# Side-chain replacements in a minibinder against a Devosia SRPBCC protein

Target, an SRPBCC family protein from an unclassified Devosia: MLRAHTLTIAIRRPAAEVYRFLVDPDNFGDWLQLGIAERRVEMGRPQLLFDMPEGRVRVELTAENSHFVLDYAVWFGTQLQRLVGVRVLANGDSCVLVHTAMQQPGVTTEAFDSEQAWLETDLLVLKSLLES

Starting binder, 78 residues: MRFRVGRAKVLNKGNVKLSKDILSKILKIIEYYQEKYKGERVMIYVIIFKLENGDIVVAIRVYKANGEREQYIFRFKR

Computed backbone of the complex, before any changes:
């Protein structure tokens, strides 16, 4: 069975503020630390293109919505590399960001686990940025 | 704040204040990783941020041409 891994982080900012930051395509690459990227946003469906040393990576985002959902998928060519559910959940004047990744066929468990550790650092960076 | 040190791109998230001593150590770390990957086709990012307890974290991220990614974490007490 392929793995699923959930990361959470508490952010001392209102959920709507955090969601508005994250859903902005100009901020997406910053909080996920996807490297140097040339971004393209196509009308009606946010997609981001990143030129990585291994080749071009495409990120599909969920369009802005009233449920604070920001699910995303990462593609390398026709290969789905990362599939992630993202929720921003209100907790009074603060929130919890929930990030659940599903291991994809062709991704080793070792690579998947290493990526989750890396993403944990990304969430700490995001918290530091938003709370500053 | 974004700037370059040699081939490394430095991202100082939240404009963390760095003492002269900590900055010197960070620069030595950056120089080490630039030399370690000399001649290799990699991207090197340096992310600087602060934990809740005030400790400063430096994450060295290396993106390799084969798709492999490496991260090295350094933590400095305030």
């Amino acid at each position: 069975m392929l793995r699923a891994h959930t990361l959470t982080i508490a952010i001392r900012r209102p959920a709507a503020e955090v969601y508005r930051f994250l859903v902005d395509p100009d901020n997406f690459g910053d909080w996920l630390q996807l490297g140097i990227a040339e971004r393209r946003v196509e009308m009606g469906r946010p997609q981001l293109l990143f030129d990585m040393p291994e080749g071009r990576v495409r990120v599909e985002l969920t369009a802005e919505n009233s449920h604070f959902v920001l699910d995303y998928a990462v593609w390398f060519g026709t290969q789905l590399q990362r599939l992630v559910g993202v929720r921003v959940l209100a907790n009074g004047d603060s929130c919890v960001l929930v990030h659940t990744a599903m291991q994809q066929p062709g991704v080793t468990t070792e690579a998947f686990d290493s990526e989750q550790a890396w993403l944990e650092t990304d969430l700490l960076v995001l918290k530091s940025l938003l709370e500053s | 704040m974004r700037f370059r040190v040699g081939r490394a791109k430095v991202l100082n998230k939240g404009n963390v204040k760095l003492s002269k001593d900590i900055l010197s150590k960070i620069l030595k770390i950056i120089e080490y990783y630039q030399e370690k990957y000399k001649g290799e086709r990699v991207m090197i990012y340096v992310i600087i941020f602060k934990l809740e307890n005030g400790d400063i974290v430096v994450a060295i991220r290396v993106y390799k041409a084969n798709g492999e990614r490496e991260q090295y974490i350094f933590r400095f007490k305030r």

The site combined a helical stretch of the target, including W118, T121, D122, V125 and S128, with loop residues such as Q33, P53 and E54. The binder met it mainly with side chains from its β-strands. All structures and all effects on binding came from computational prediction, and none was measured. Each round made one replacement in the reference, meaning the best design up to that point, and was compared with it.

## Round 1: K9I

Predicted affinity was essentially unchanged by K9I. Neither lysine nor isoleucine at this strand 2 position made a steady contact with the target. The salt bridge from binder R2 to target D30 disappeared at no apparent cost. The starting design remained the reference.

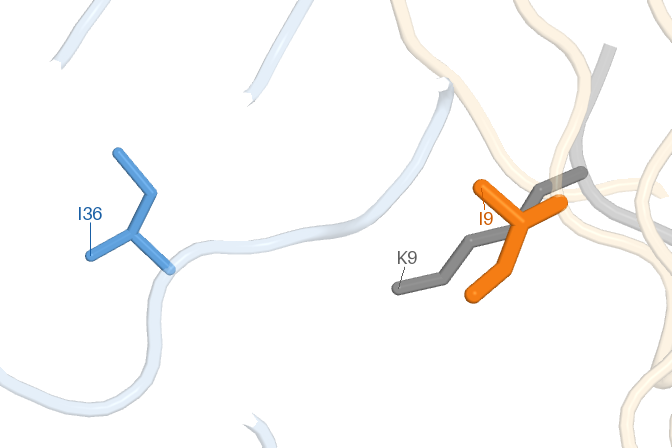
K9I near target I36, with the old side chain in gray, the new one in orange and target residues in blue. In every panel, a dashed line is a polar contact in that particular model; some don't hold up in repeat predictions, and the text doesn't count them.

## Round 2: Y63V

Y63V was expected to leave affinity about the same and was not kept. On strand 4, the tyrosine had hydrogen-bonded to the backbone of target Q33 and rested against L34, M52, P53 and W118. Valine retained only P53 and W118. Binder R41 also lost its hydrogen bond to the target P53 backbone, and binder I47 its contact with V125. A smaller hydrophobic group was apparently enough here.

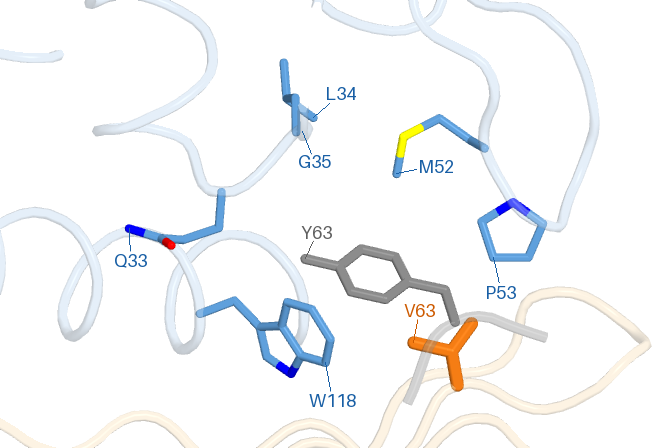
Y63V with target Q33, L34, G35, M52, P53 and W118.

## Round 3: E52D

E52D was expected to enhance affinity and became the reference. The loop glutamate had formed a salt bridge with target K127. Aspartate kept it and also paired with target R12, despite lying near the like charge of E131. The shorter side chain probably placed the carboxylate where both basic residues could reach it.

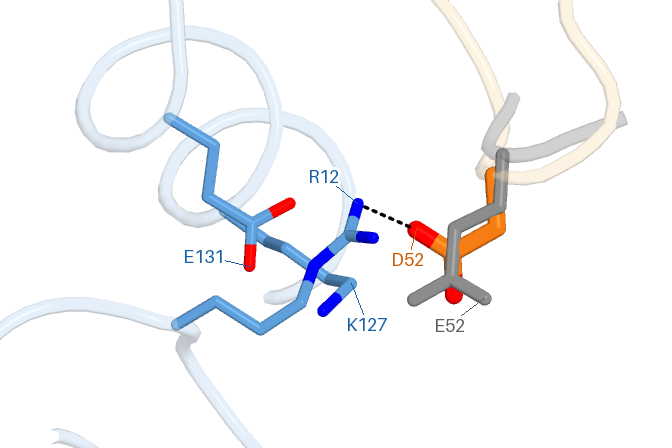
E52D with target R12, K127 and E131.

## Round 4: Q71I

A large reduction in affinity was predicted for Q71I, which was discarded. Like the glutamine, isoleucine on strand 5 lay against target W118 and T121. Nearby, binder R61 gained a hydrogen bond to T121, while binder F49 lost contact with T121 and S128. The branched, nonpolar side chain may have changed how the sheet sat on the helix.

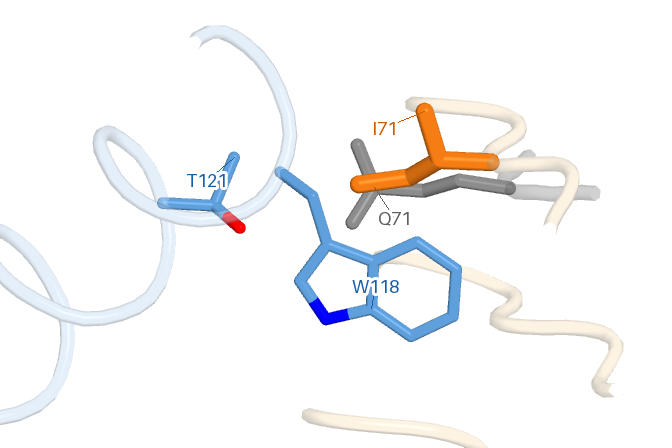
Q71I with target W118 and T121.

## Round 5: R69S

R69S was expected to reduce affinity sharply, so the arginine stayed. From strand 5 it had formed a salt bridge with target E54 and leaned on W118. Serine still touched W118 but could not replace the ion pair. That pairing seemed to matter more than any repulsion between the arginine and nearby target R82.

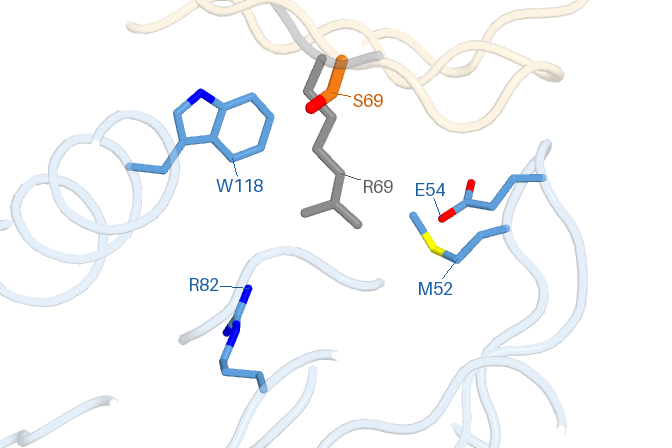
R69S with target M52, E54, R82 and W118.

## Round 6: R2E

Reversing the charge with R2E made little difference to expected affinity, and the reference stood. The strand 1 arginine had paired with target D30, whereas glutamate found no steady partner. As in round 1, this salt bridge appeared dispensable.

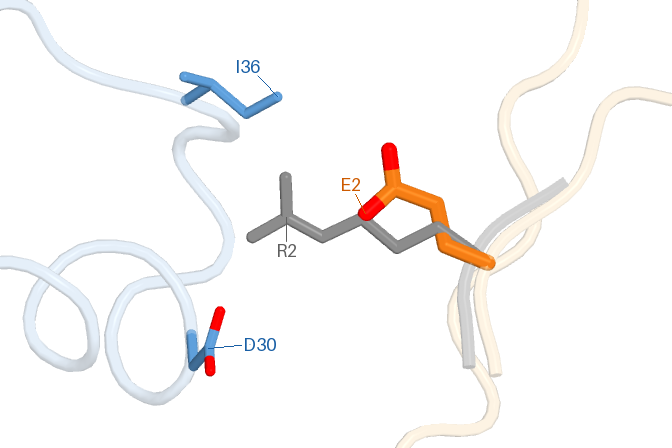
R2E with target D30 and I36.

## Round 7: G14R

With G14R, predicted affinity held roughly level, and the replacement was not adopted. The loop glycine had only grazed target S128, L129 and S132, and arginine made no lasting contact. Around target Q33, binder L11 and Y45 gained packing while Y63 lost its hydrogen bond to the backbone, with no evident net effect.

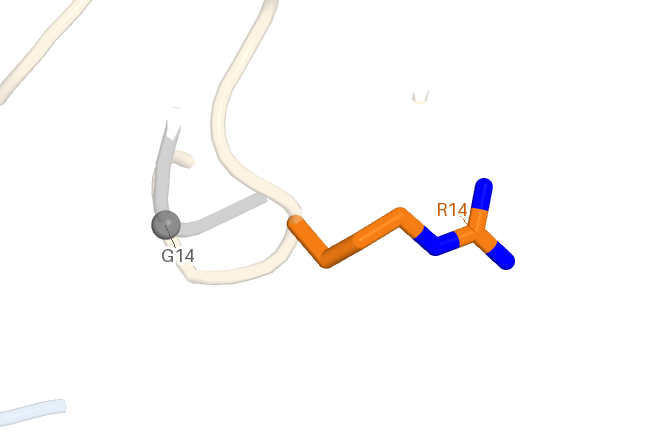
G14R, with the old binder laid onto the new pose and no target residue close enough to be drawn.

## Round 8: Q71K

Q71K was expected to reduce affinity greatly and was dropped. Glutamine had rested on target W118 and T121, but the lysine variant could not be placed on the target with confidence, so its contacts offered no explanation. A positive charge may have been unwelcome beside these uncharged residues.

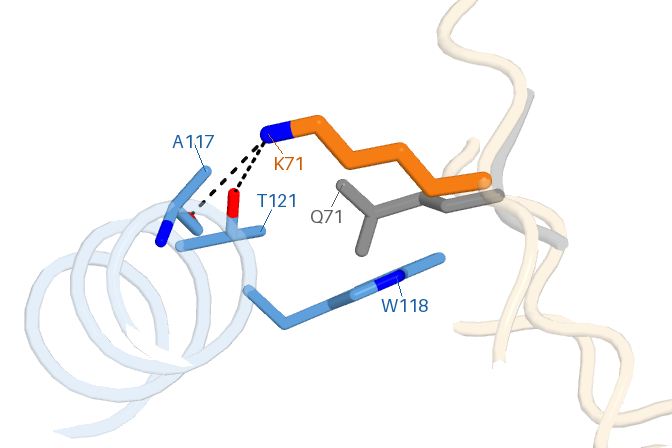
Q71K with target A117, W118 and T121.

## Round 9: Q71R

Expected affinity also fell steeply with Q71R, and Q71 was retained. Arginine touched target A117 and W118 but gave up T121. With isoleucine and lysine faring similarly, the position seemed to need glutamine's combination of moderate length, no branching near the backbone and a neutral polar tip.

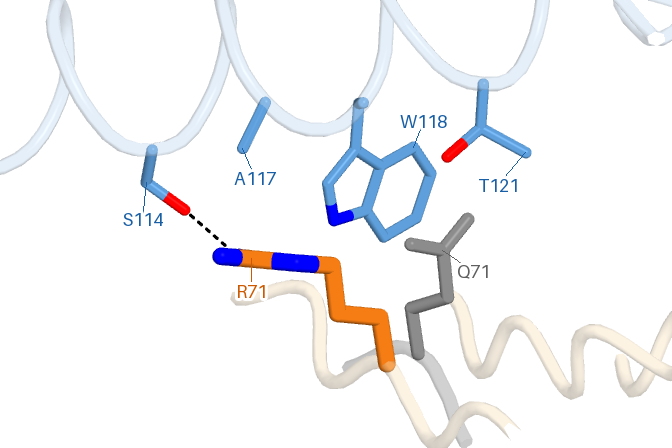
Q71R with target S114, A117, W118 and T121.

## Round 10: R61A

For R61A the prediction was a severe reduction in affinity, leaving the reference as it was. The strand 4 arginine had lain against target W118, hydrogen-bonded to its backbone and formed a salt bridge with D122. The alanine variant had no reliable binding position. A methyl group could supply neither the reach nor the charge, which suggested that a long basic side chain anchored this region.

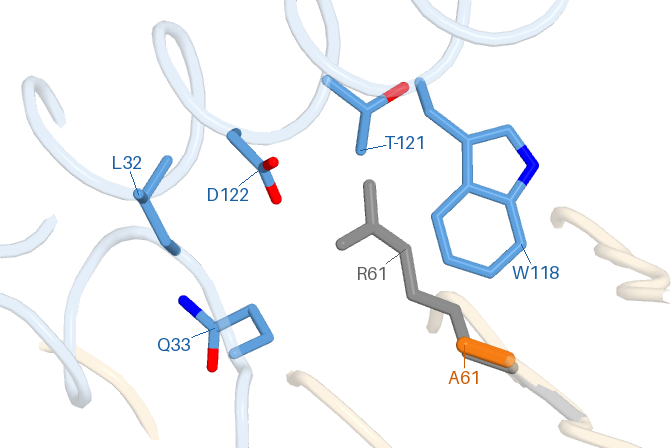
R61A laid onto the earlier design's pose, with target L32, Q33, W118, T121 and D122.

## Round 11: A65S

No appreciable change in affinity was expected from A65S, and it was not carried forward. Both small residues at this loop position touched target P53, and the hydroxyl added no hydrogen bond to the target. Binder K13 picked up a contact with target L129, without apparent benefit.

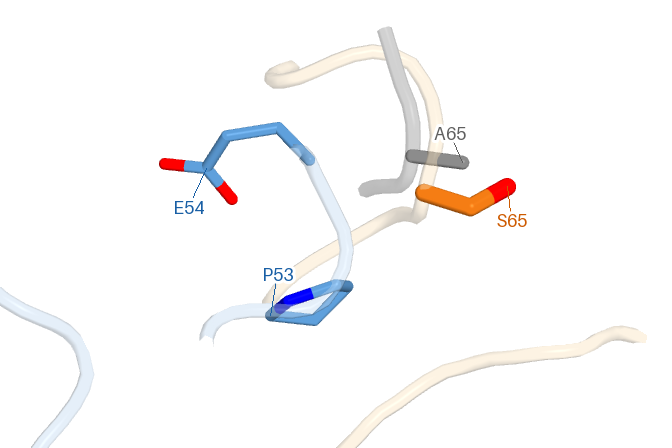
A65S with target P53 and E54.

## Round 12: F49H

F49H was expected to reduce affinity and was set aside. The strand 3 phenylalanine had covered target T121, L124, V125 and S128, while histidine reached only L124 and V125. Binder Y63 also lost its hydrogen bond to the target Q33 backbone. The smaller, more polar ring was probably a poorer match for this largely hydrophobic helix face.

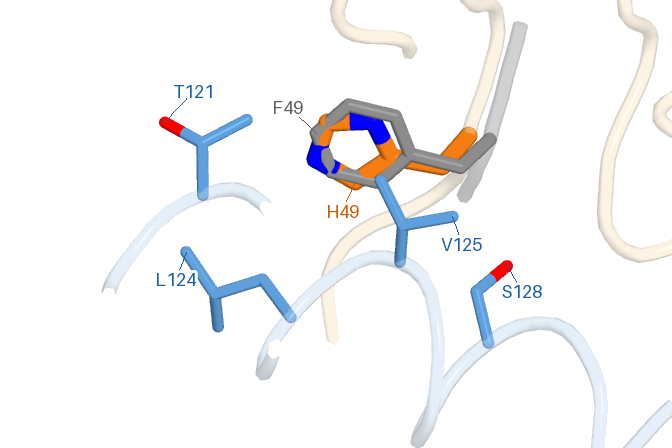
F49H with target T121, L124, V125 and S128.

## Round 13: K13R

Affinity was expected to be enhanced by K13R, which joined E52D in the reference. On strand 2, lysine had hydrogen-bonded to the target D30 backbone and touched V125. Arginine packed against D30, V125 and L129, formed a salt bridge with D30 and hydrogen-bonded to Q33, while its own backbone bonded to S128. Binder Y63 lost its bond to the Q33 backbone. A closer fit against the helix may have helped, though the contacts did not single out a cause.

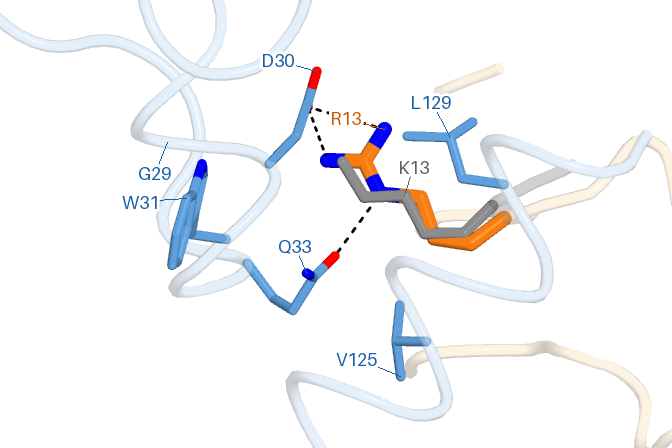
K13R with target G29, D30, W31, Q33, V125 and L129.

## Round 14: D52L

D52L brought a large predicted reduction in affinity, so the aspartate stayed. Leucine touched target R12 but could not form the salt bridges to R12 and K127. Elsewhere, binder R13 lost its packing on target D30 and its backbone bond to S128, and binder I47 slipped off V125. Together with round 3, this pointed to a need for a well-placed negative charge.

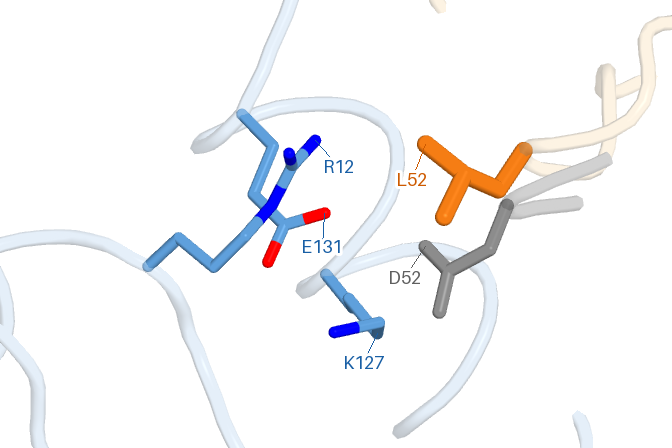
D52L with target R12, K127 and E131.

## Round 15: G14L

G14L was expected to reduce affinity and was not kept. Leucine packed against target S128 and L129, which glycine had only brushed, and binder L51 gained contact with L124. However, neighboring binder R13 lost its backbone hydrogen bond to target S128. Bulk lodged against the helix may have displaced the loop, whereas the arginine of round 7, tested in an earlier reference, had stayed clear.

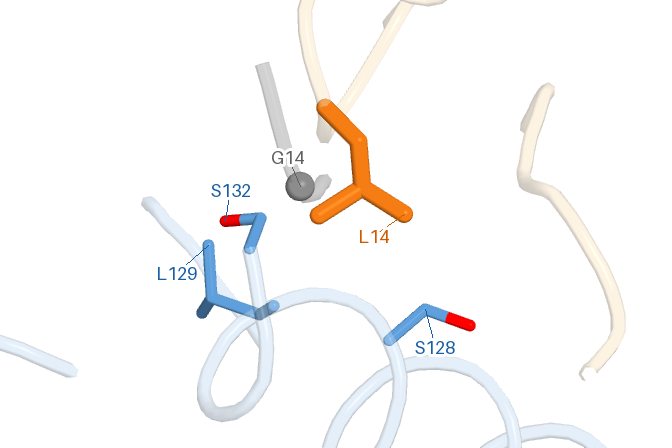
G14L with target S128, L129 and S132.

## Round 16: R13N

R13N left expected affinity about where it was, and R13 remained in the reference. Asparagine gave up the contacts with target D30, Q33 and S128, but still touched V125 and L129 and hydrogen-bonded to the V125 backbone. Binder R2 gained a bond to the target G29 backbone. The salt bridge to D30 therefore seemed optional. What arginine and asparagine shared, unlike lysine, was packing combined with a hydrogen bond to this helix.

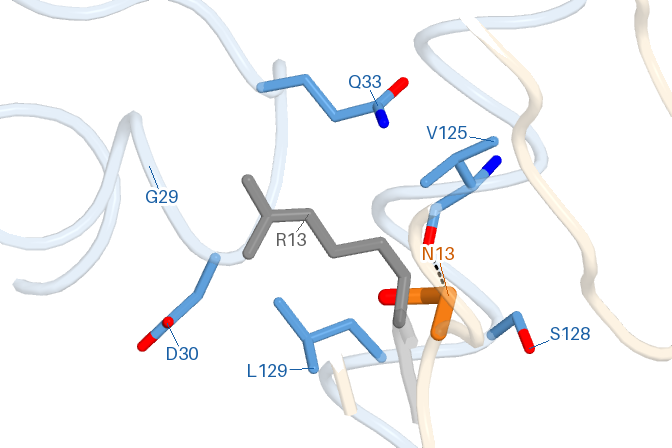
R13N with target G29, D30, Q33, V125, S128 and L129.

## Round 17: R61K

R61K was expected to enhance affinity and was carried forward. Lysine preserved the salt bridge to target D122, the packing on W118 and the bond to its backbone, and also touched T121. Binder Y63 and Q71 gained hydrogen bonds to the backbones of target L32 and A117, respectively, and binder R69 was no longer close to target R82. Binder R13 stopped packing on D30, and Q71 on T121. The slimmer side chain plausibly kept the anchor that alanine had removed while letting its neighbors settle.

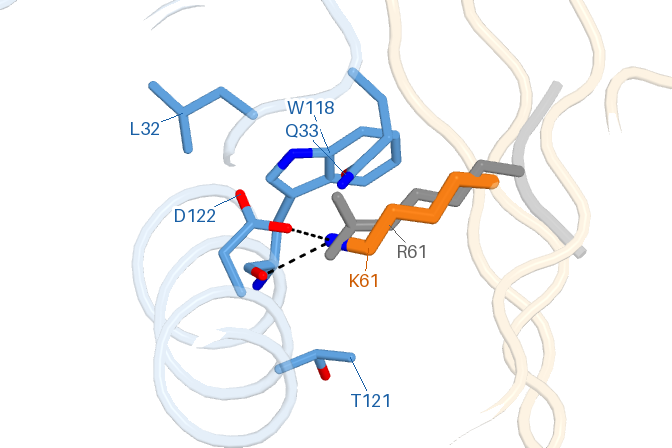
R61K with target L32, Q33, W118, T121 and D122.

## The resulting design

The best design combined E52D, K13R and R61K. Its predicted interface was confident, and it was expected to have much higher affinity than the starting binder.

Final sequence: MRFRVGRAKVLNRGNVKLSKDILSKILKIIEYYQEKYKGERVMIYVIIFKLDNGDIVVAIKVYKANGEREQYIFRFKR

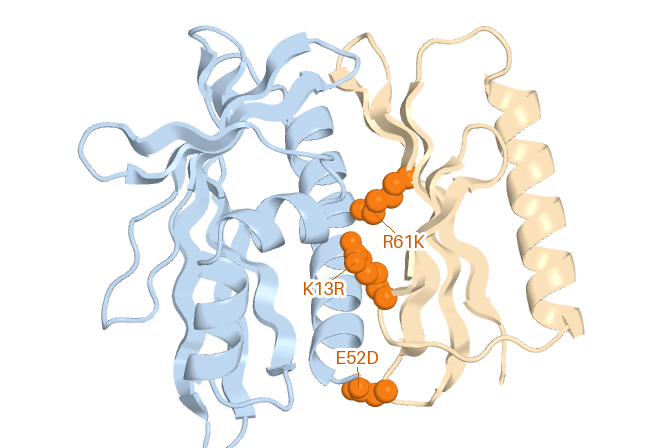
The whole final complex, with the target in pale blue, the binder in pale orange and side chains that differ from the start as orange spheres.

## What the predictions favored against this target

The predictions favored a binder that covered the target helix around W118 to V125 and held it with specific ion pairs. Binder position 61 needed a long basic side chain facing target D122, preferably lysine. Position 69 favored arginine opposite target E54, and position 52 an acid, preferably aspartate, beside target R12 and K127. Against the helix, binder position 49 preferred phenylalanine to histidine, position 71 called for glutamine, and position 13 accepted arginine or asparagine. Binder positions 2, 9, 63 and 65 tolerated the replacements tried.

The changes to avoid were removing the charge at binder position 52, 61 or 69, putting a basic or branched hydrophobic residue at 71, making the ring at 49 more polar, and pressing leucine against the helix at 14.